# Substitutions in a nanobody directed at the BRCT domain of DNA ligase

The target is the BRCT domain of *Campylobacter curvus* DNA ligase.

Target sequence: ITQNAFSGKSVVITGTLSRPRDEIKAELEGYGAKVVGSVSKKTDFVLAGSNAGSKLQKAVELGVRVIDEGEFERLKLEI

Starting nanobody, numbered sequentially: QVQLVESGGGLVQAGGSLRLSCAASGRTSSIFAVGWFRQAPGKEREIVGAILISYGLTYYADSVRGRVTISRDYAQNTVYLQMNSLKPEDTAVYYCAAVRSSDLNWRHMLGQIDYWGQGTQVTVSS

In silico complex, binder last:
């Protein structure tokens, strides 16, 4: 069974995205990710859109991995 | 494509302060983050902190948290590292570094660097 970049990962989505947030959430969940509402040290990464606010700030403070929407699209191509 | 030049290093007494500058030139619009790293003699290069350029948010390593501040001057395309309460353990060559990738893993950022500056020596005397 092949793991992908998202399978088993906890993810927080923040900021303004180019596609509806519910659509991106569904994609992440379809790849096996768990989309959660708040950032903690156990969060695997934050997906940051434009004008990302306090959740991104917390991710940076806690040293949580950050990706933007372009990188999310690139990582999907590797599945 | 991107050149990074550090300045501001030197000799300072323990307890003192120093501000390093990192001037960027070239195709700087491709830069996602700028980091400051340091390497003491006989040690591996380690992250001090970083700034997400478009967001203005800063990350600091635990070893320096509370003693350093990273800031940016948009007009001069310059990132600063302000270091306070310096200790002899802070003696190292300090490097400015830039990352294009928008997949940033802070603890492994060293492996993501696309451009390095030449380094500037900071020596903290007791």
């Amino acid at each position: 069974i092949t793991q992908n970049a998202f399978s088993g990962k906890s993810v927080v989505i923040t900021g303004t995205l180019s596609r509806p947030r519910d659509e991106i959430k569904a994609e992440l969940e379809g790849y096996g990710a768990k989309v959660v509402g708040s950032v903690s040290k156990k969060t695997d990464f934050v997906l940051a859109g434009s004008n990302a606010g306090s959740k991104l700030q917390k991710a940076v403070e806690l040293g949580v991995r950050v990706i933007d929407e372009g990188e999310f699209e690139r990582l999907k191509l590797e599945i | 494509q991107v050149q990074l030049v550090e300045s501001g290093g030197g000799l300072v007494q323990a307890g003192g302060s120093l501000r390093l500058s990192c001037a960027a030139s070239g195709r700087t619009s491709s830069i996602f983050a700028v980091g400051w790293f340091r390497q003491a003699p006989g040690k591996e290069r380690e992250i001090v902190g970083a700034i997400l350029i478009s967001y203005g948010l800063t990350y600091y390593a635990d070893s320096v948290r509370g003693r350093v501040t990273i800031s940016r001057d948009y007009a001069q395309n310059t990132v600063y590292l302000q270091m306070n309460s310096l200790k002899p353990e802070d003696t190292a060559v300090y490097y400015c570094a830039a990352v294009r990738s928008s997949d940033l893993n802070w603890r492994h950022m060293l492996g993501q660097i696309d451009y390095w500056g030449q380094g500037t020596q900071v020596t903290v005397s007791s």

All structures and outcomes here are computed predictions, untested by experiment.

## Leucine in place of Phe32, aspartate in place of Leu57

Introduced into this binder, leucine at 32 (CDR1) and aspartate at 57 (CDR2) are a major predicted setback for binding. No reliable pose emerges. In the parent sequence, Phe32 only grazes target Asp68, whereas Leu57 rests against the target's helical Leu56, Gln57 and Val60. A charge may suit that largely nonpolar patch poorly, although neither substitution is isolated.

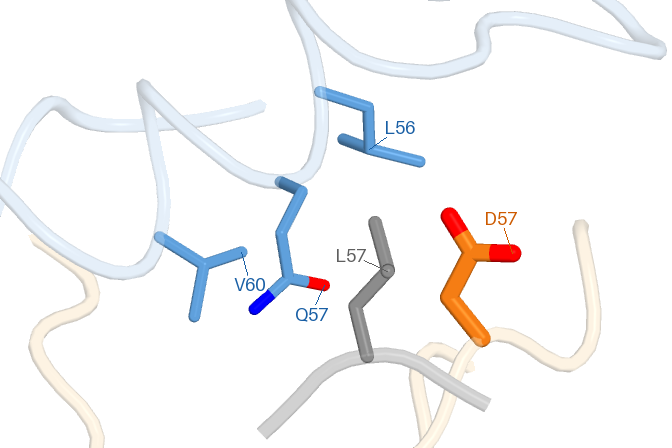
Aspartate in place of Leu57 near target Leu56, Gln57 and Val60, with the old side chain gray, the new one orange and target residues blue. Only one of the repeated predictions is pictured each time, with dashes for its possible hydrogen bonds; the discussion ignores those that don't recur across predictions.

## Arginine in place of Leu57

According to the structural model, arginine at 57 decreases binding to the target. It retains target Leu56 and Gln57, reaches Gly53 and hydrogen-bonds to the Ala52 backbone, but gives up Val60. Binder Tyr59 and Trp106 also lose some packing. The new contacts apparently cannot replace leucine's hydrophobic fit.

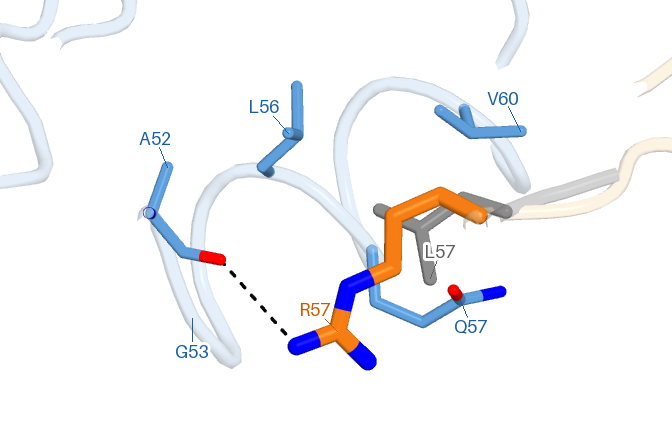
Arginine in place of Leu57, with target Ala52, Gly53, Leu56, Gln57 and Val60.

## Glycine in place of Ser102, phenylalanine in place of Trp106

The variant with glycine at 102 and phenylalanine at 106, both in CDR3, gains predicted affinity and becomes the parent sequence. Glycine loses serine's side-chain contacts with target Asp68 but preserves the backbone hydrogen bond. Phenylalanine still covers target Val60 and Gly63, without tryptophan's bond to the Val64 backbone.

Meanwhile, binder Asn105 now meets target Arg65, and binder Arg107 bonds to the backbone of target Leu62. Smaller side chains may let the loop settle better, but the credit cannot be divided between them.

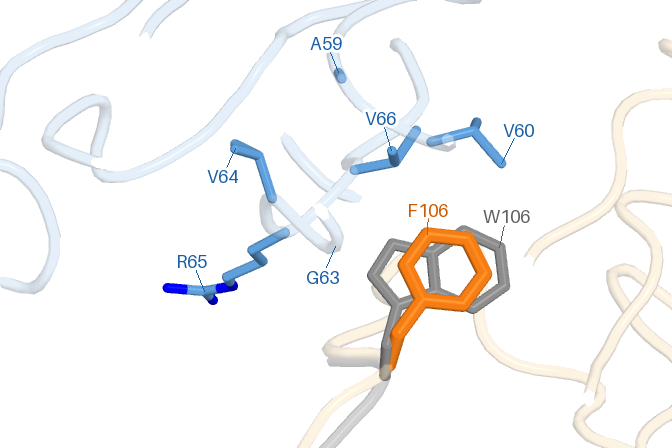
Phenylalanine in place of Trp106, with target Val60, Gly63 and Val64.

## Leucine in place of Gly102

The binder with leucine at 102 is predicted to underperform the parent sequence by a wide margin. The backbone bond to target Asp68 survives, and leucine adds packing against that residue. The contacts show no loss, though a bulky hydrocarbon beside a carboxylate may be unfavorable.

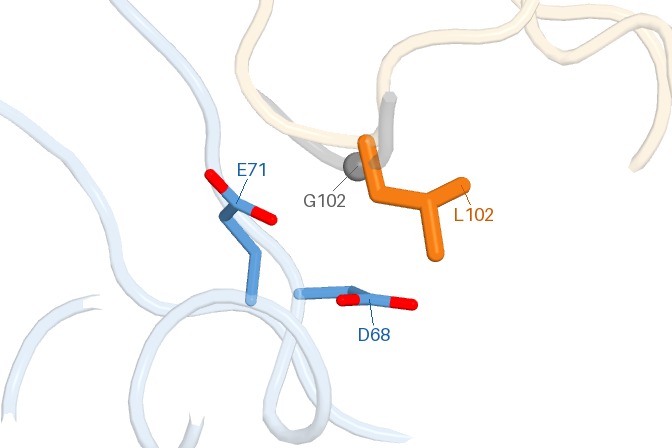
Leucine in place of Gly102, with target Asp68 and Glu71.

## Phenylalanine in place of Tyr59, glutamate in place of Leu104

With phenylalanine at 59 (CDR2) and glutamate at 104 (CDR3), modelled binding is much weaker than for the parent sequence, and no dependable pose is found. Previously, Tyr59 lay against target Gly63, and Leu104 paired its backbone with target Val66. Placing a charge beside valine seems more disruptive than removing a hydroxyl, but either could be responsible.

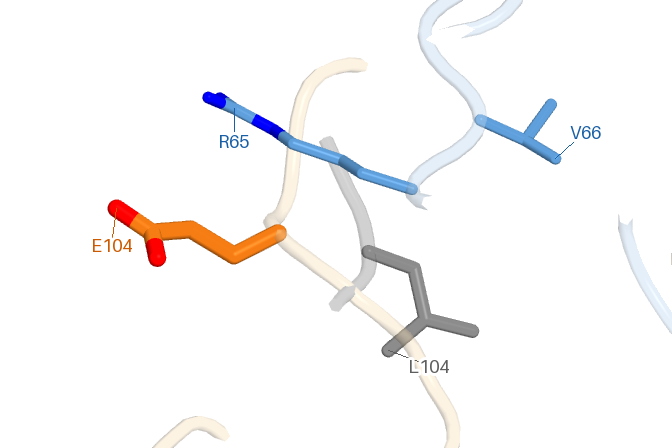
Glutamate in place of Leu104, with target Arg65 and Val66.

## Isoleucine in place of Tyr55

Predicted binding, given isoleucine at 55 in CDR2, drops. Tyrosine hydrogen-bonds to the backbone of target Ala48 and Gly49 while lying against Ala52 and Leu56. Isoleucine, shorter and without a hydroxyl, retains only Leu56, suggesting that this site rewards both reach and a polar tip.

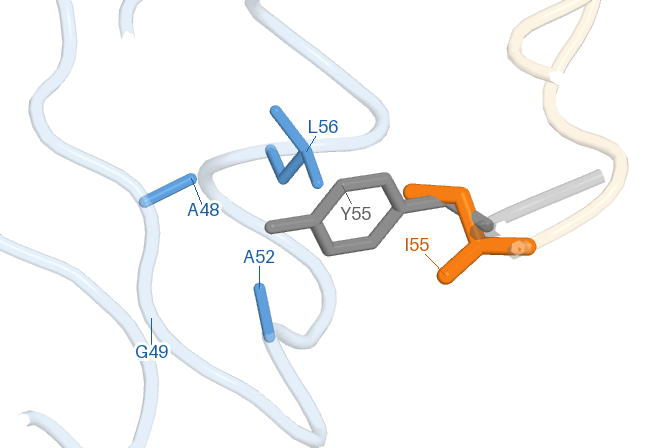
Isoleucine in place of Tyr55, with target Ala48, Gly49, Ala52 and Leu56.

## Tryptophan in place of Phe32, serine in place of Asp103

Introduced together, tryptophan at 32 and serine at 103 (CDR3) are a predicted setback for binding. The larger ring extends its contact from target Asp68 to Val66 and Ile67. Serine, however, reduces aspartate's salt bridge with target Arg65 to a hydrogen bond and leaves Ile67. The lost charge pairing may outweigh the added packing.

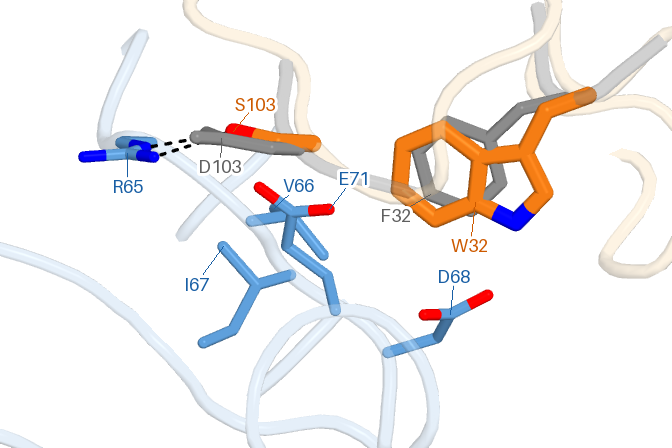
Tryptophan in place of Phe32 and serine in place of Asp103, with target Arg65, Val66, Ile67, Asp68 and Glu71.

## Arginine in place of Leu52

According to the structural model, arginine at 52 in CDR2 sharply decreases binding, leaving no trustworthy pose. The original leucine only skims target Leu56, Val60 and Val66, but these nonpolar neighbors probably accommodate a long, charged side chain poorly.

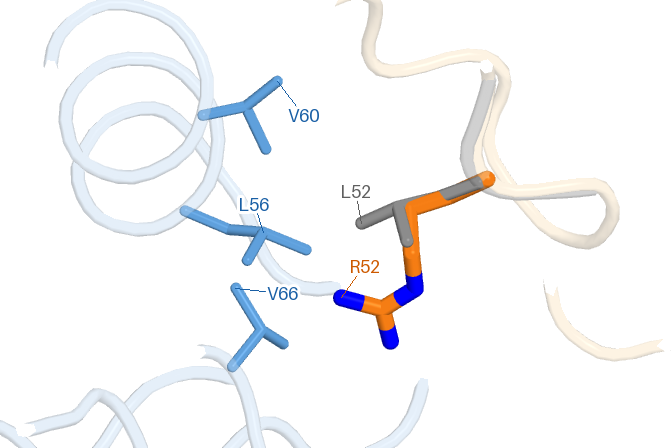
Arginine in place of Leu52, overlaid on the earlier pose, with target Leu56, Val60 and Val66.

## Serine in place of Gly102, asparagine in place of Phe106

The variant with serine at 102 and asparagine at 106 loses much of its predicted affinity and cannot be placed with confidence. The starting design already carries Ser102, so suspicion falls mainly on asparagine, a small polar replacement for the ring covering target Val60 and Gly63.

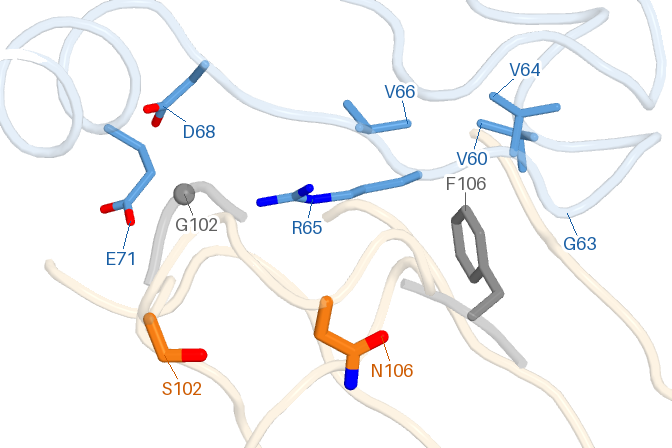
Serine in place of Gly102 and asparagine in place of Phe106, overlaid on the earlier pose, with target Val60, Gly63 and Asp68.

## Isoleucine in place of Asn105, tryptophan in place of Phe106

The binder with isoleucine at 105 (CDR3) and tryptophan at 106 is expected to underperform the parent sequence. Isoleucine meets target Arg65 as asparagine does, while tryptophan keeps Val60 and Gly63 and restores the bond to the Val64 backbone. These contacts do not explain the decline.

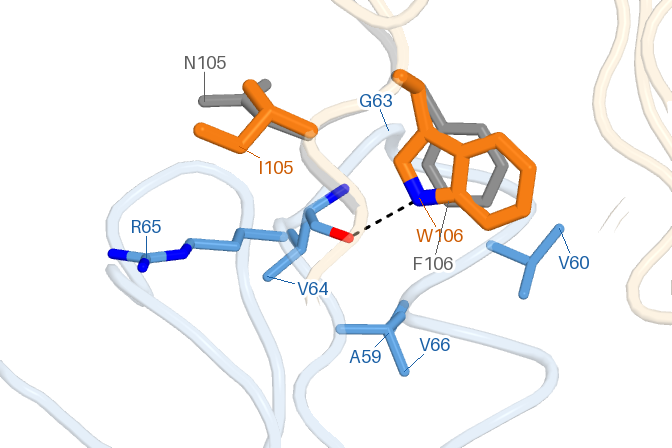
Isoleucine in place of Asn105 and tryptophan in place of Phe106, with target Val60, Gly63, Val64 and Arg65.

## Tyrosine in place of Phe32, proline in place of Gly102

With tyrosine at 32 and proline at 102, computed binding is weaker than for the parent sequence. Tyrosine leaves target Asp68 and only brushes Val66. Proline keeps the backbone bond to Asp68 and rests against it, while binder Tyr55 slips off target Ala52. The lost packing or a stiffer loop could account for the result.

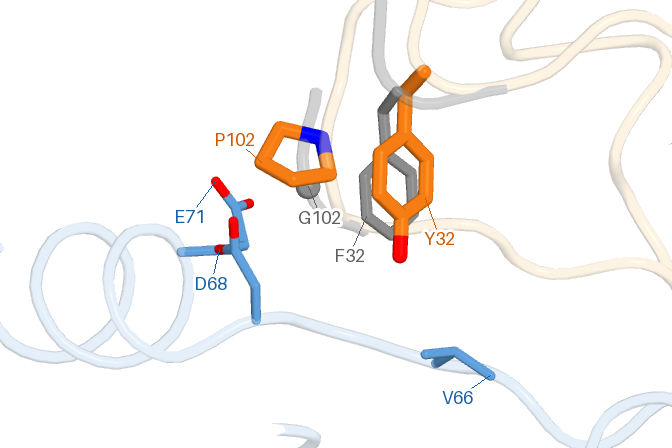
Tyrosine in place of Phe32 and proline in place of Gly102, with target Val66, Asp68 and Glu71.

## Phenylalanine in place of Asp103

Predicted binding, given phenylalanine at 103, drops steeply. The ring maintains contact with target Ile67 and Glu71 and removes the like charge near Glu71, but forfeits the salt bridge to Arg65. That bridge appears to matter more than the repulsion.

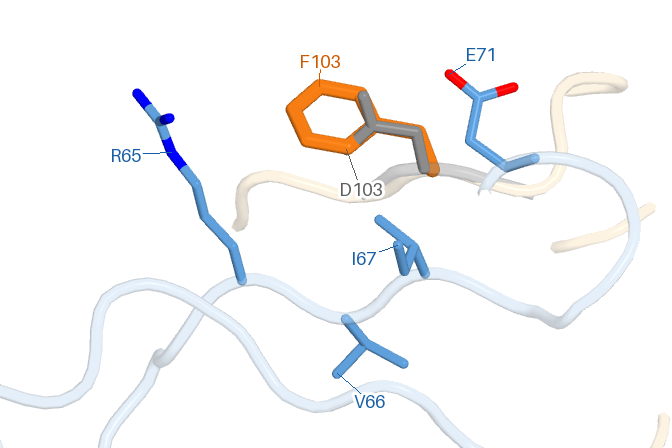
Phenylalanine in place of Asp103, with target Arg65, Ile67 and Glu71.

## Leucine in place of Arg107

Introduced into CDR3, leucine at 107 is a large predicted setback for binding. Arginine's hydrogen bond to the backbone of target Leu62 disappears, and leucine scarcely reaches Val60. The pose shifts: binder Gly102 switches its backbone partner from target Asp68 to Val66, and binder Tyr55 and Tyr59 release target Gly49 and Gly63, respectively. Arg107 thus seems to hold the loop in register.

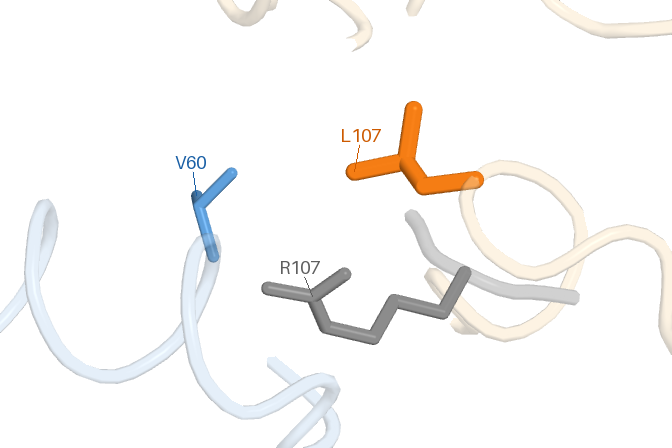
Leucine in place of Arg107, with the old binder overlaid on the new pose, near target Val60.

## Isoleucine in place of Leu104

According to the structural model, isoleucine at 104 increases binding to the target, and this design becomes the parent sequence. The backbone bond to target Val66 persists, now joined by packing against it. Isoleucine branches nearer the main chain and favors extended conformations, which plausibly suits this strand-like pairing.

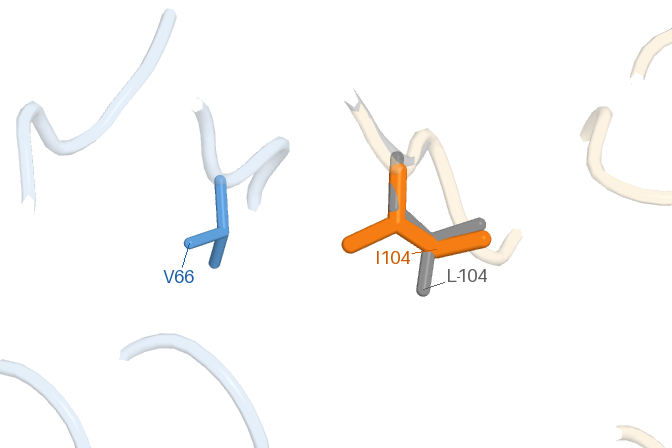
Isoleucine in place of Leu104, with target Val66.

## Arginine in place of Asp103

The variant with arginine at 103 loses predicted affinity. It still lies against target Ile67 and Glu71, but trades the salt bridge with Arg65 for one with Glu71. Together with the serine and phenylalanine designs, this suggests that Arg65 is the more valuable partner.

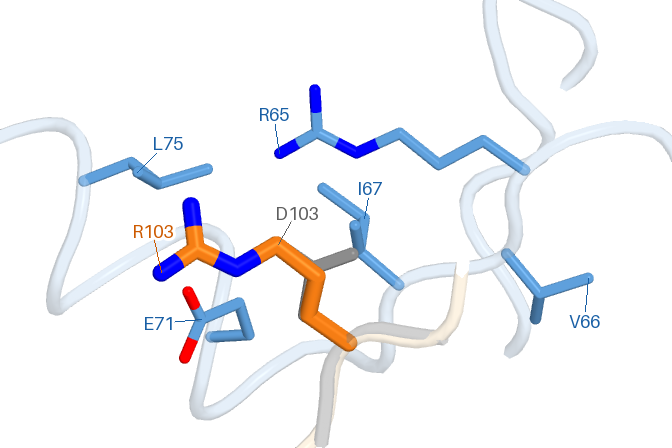
Arginine in place of Asp103, with target Arg65, Ile67 and Glu71.

## Isoleucine in place of Phe32, tyrosine in place of Phe106

The binder with isoleucine at 32 and tyrosine at 106 roughly matches the parent sequence in predicted binding and is not carried forward. Position 32 loses target Asp68, while tyrosine adds Val66 to Val60 and Gly63. Binder Tyr55 gains bonds to the backbone of target Asn51 and Ala52, and binder Leu52 meets target Leu56, but Ile104 loses its Val66 packing. The gains and losses may cancel.

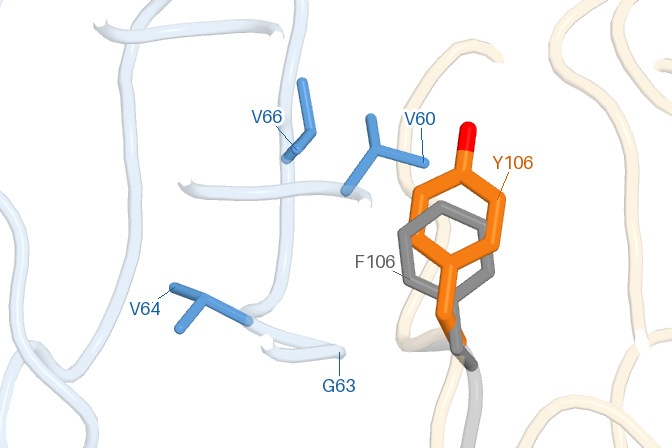
Tyrosine in place of Phe106, with target Val60, Gly63 and Val66.

## Alanine in place of Leu52, arginine in place of Ser101

With alanine at 52 and arginine at 101 (CDR3), modelled binding is weaker than for the parent sequence. Alanine gives up leucine's light contact with target Val60 and Val66. Arginine forms a salt bridge with target Glu71, which serine hardly reaches, but approaches the like-charged Arg74. Binder Ile104 also loses its Val66 packing. Either repulsion or looser packing could be the cause.

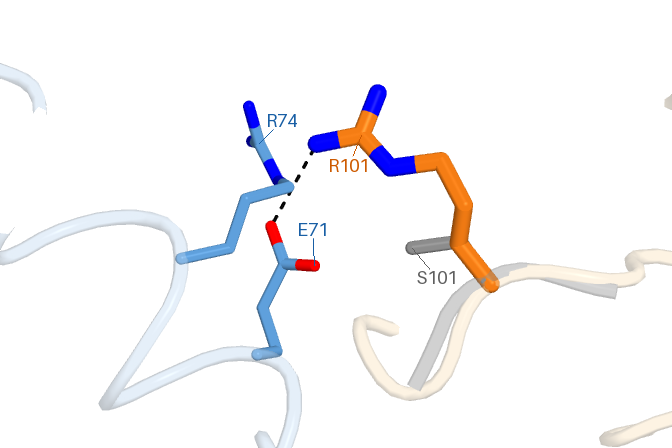
Arginine in place of Ser101, with target Glu71 and Arg74.

## The resulting design and the target's preferences

The best design carries glycine in place of Ser102, isoleucine in place of Leu104 and phenylalanine in place of Trp106. Its interface is confidently modelled, and its predicted binding far exceeds that of the starting nanobody.

Final sequence: QVQLVESGGGLVQAGGSLRLSCAASGRTSSIFAVGWFRQAPGKEREIVGAILISYGLTYYADSVRGRVTISRDYAQNTVYLQMNSLKPEDTAVYYCAAVRSGDINFRHMLGQIDYWGQGTQVTVSS

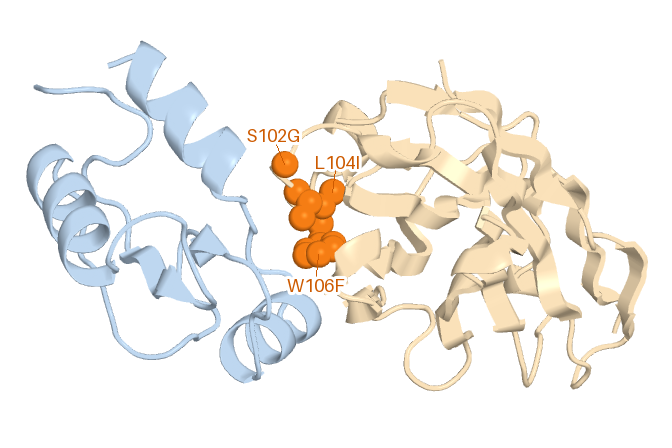
The final complex, with the target pale blue, the binder pale orange and substituted side chains as orange spheres.

The predictions favor a CDR3 that pairs its backbone with target Val66 and Asp68, using glycine at 102 and isoleucine at 104. Between them, aspartate at 103 engages target Arg65. They also favor an aromatic ring at 106, phenylalanine or perhaps tyrosine, over target Val60 and Gly63, and arginine at 107 to bond with the backbone of target Leu62 and Gly63. In CDR2, Tyr55 supplies a hydrogen bond to target Gly49, and Leu57 covers the helical patch around target Leu56 and Val60.

The predictions disfavor charges at binder positions 52 and 57, and possibly 104, as well as bulk at 102 and loss of the acid at 103 or the ring at 106. Neither design that adds a salt bridge to target Glu71 improves predicted binding.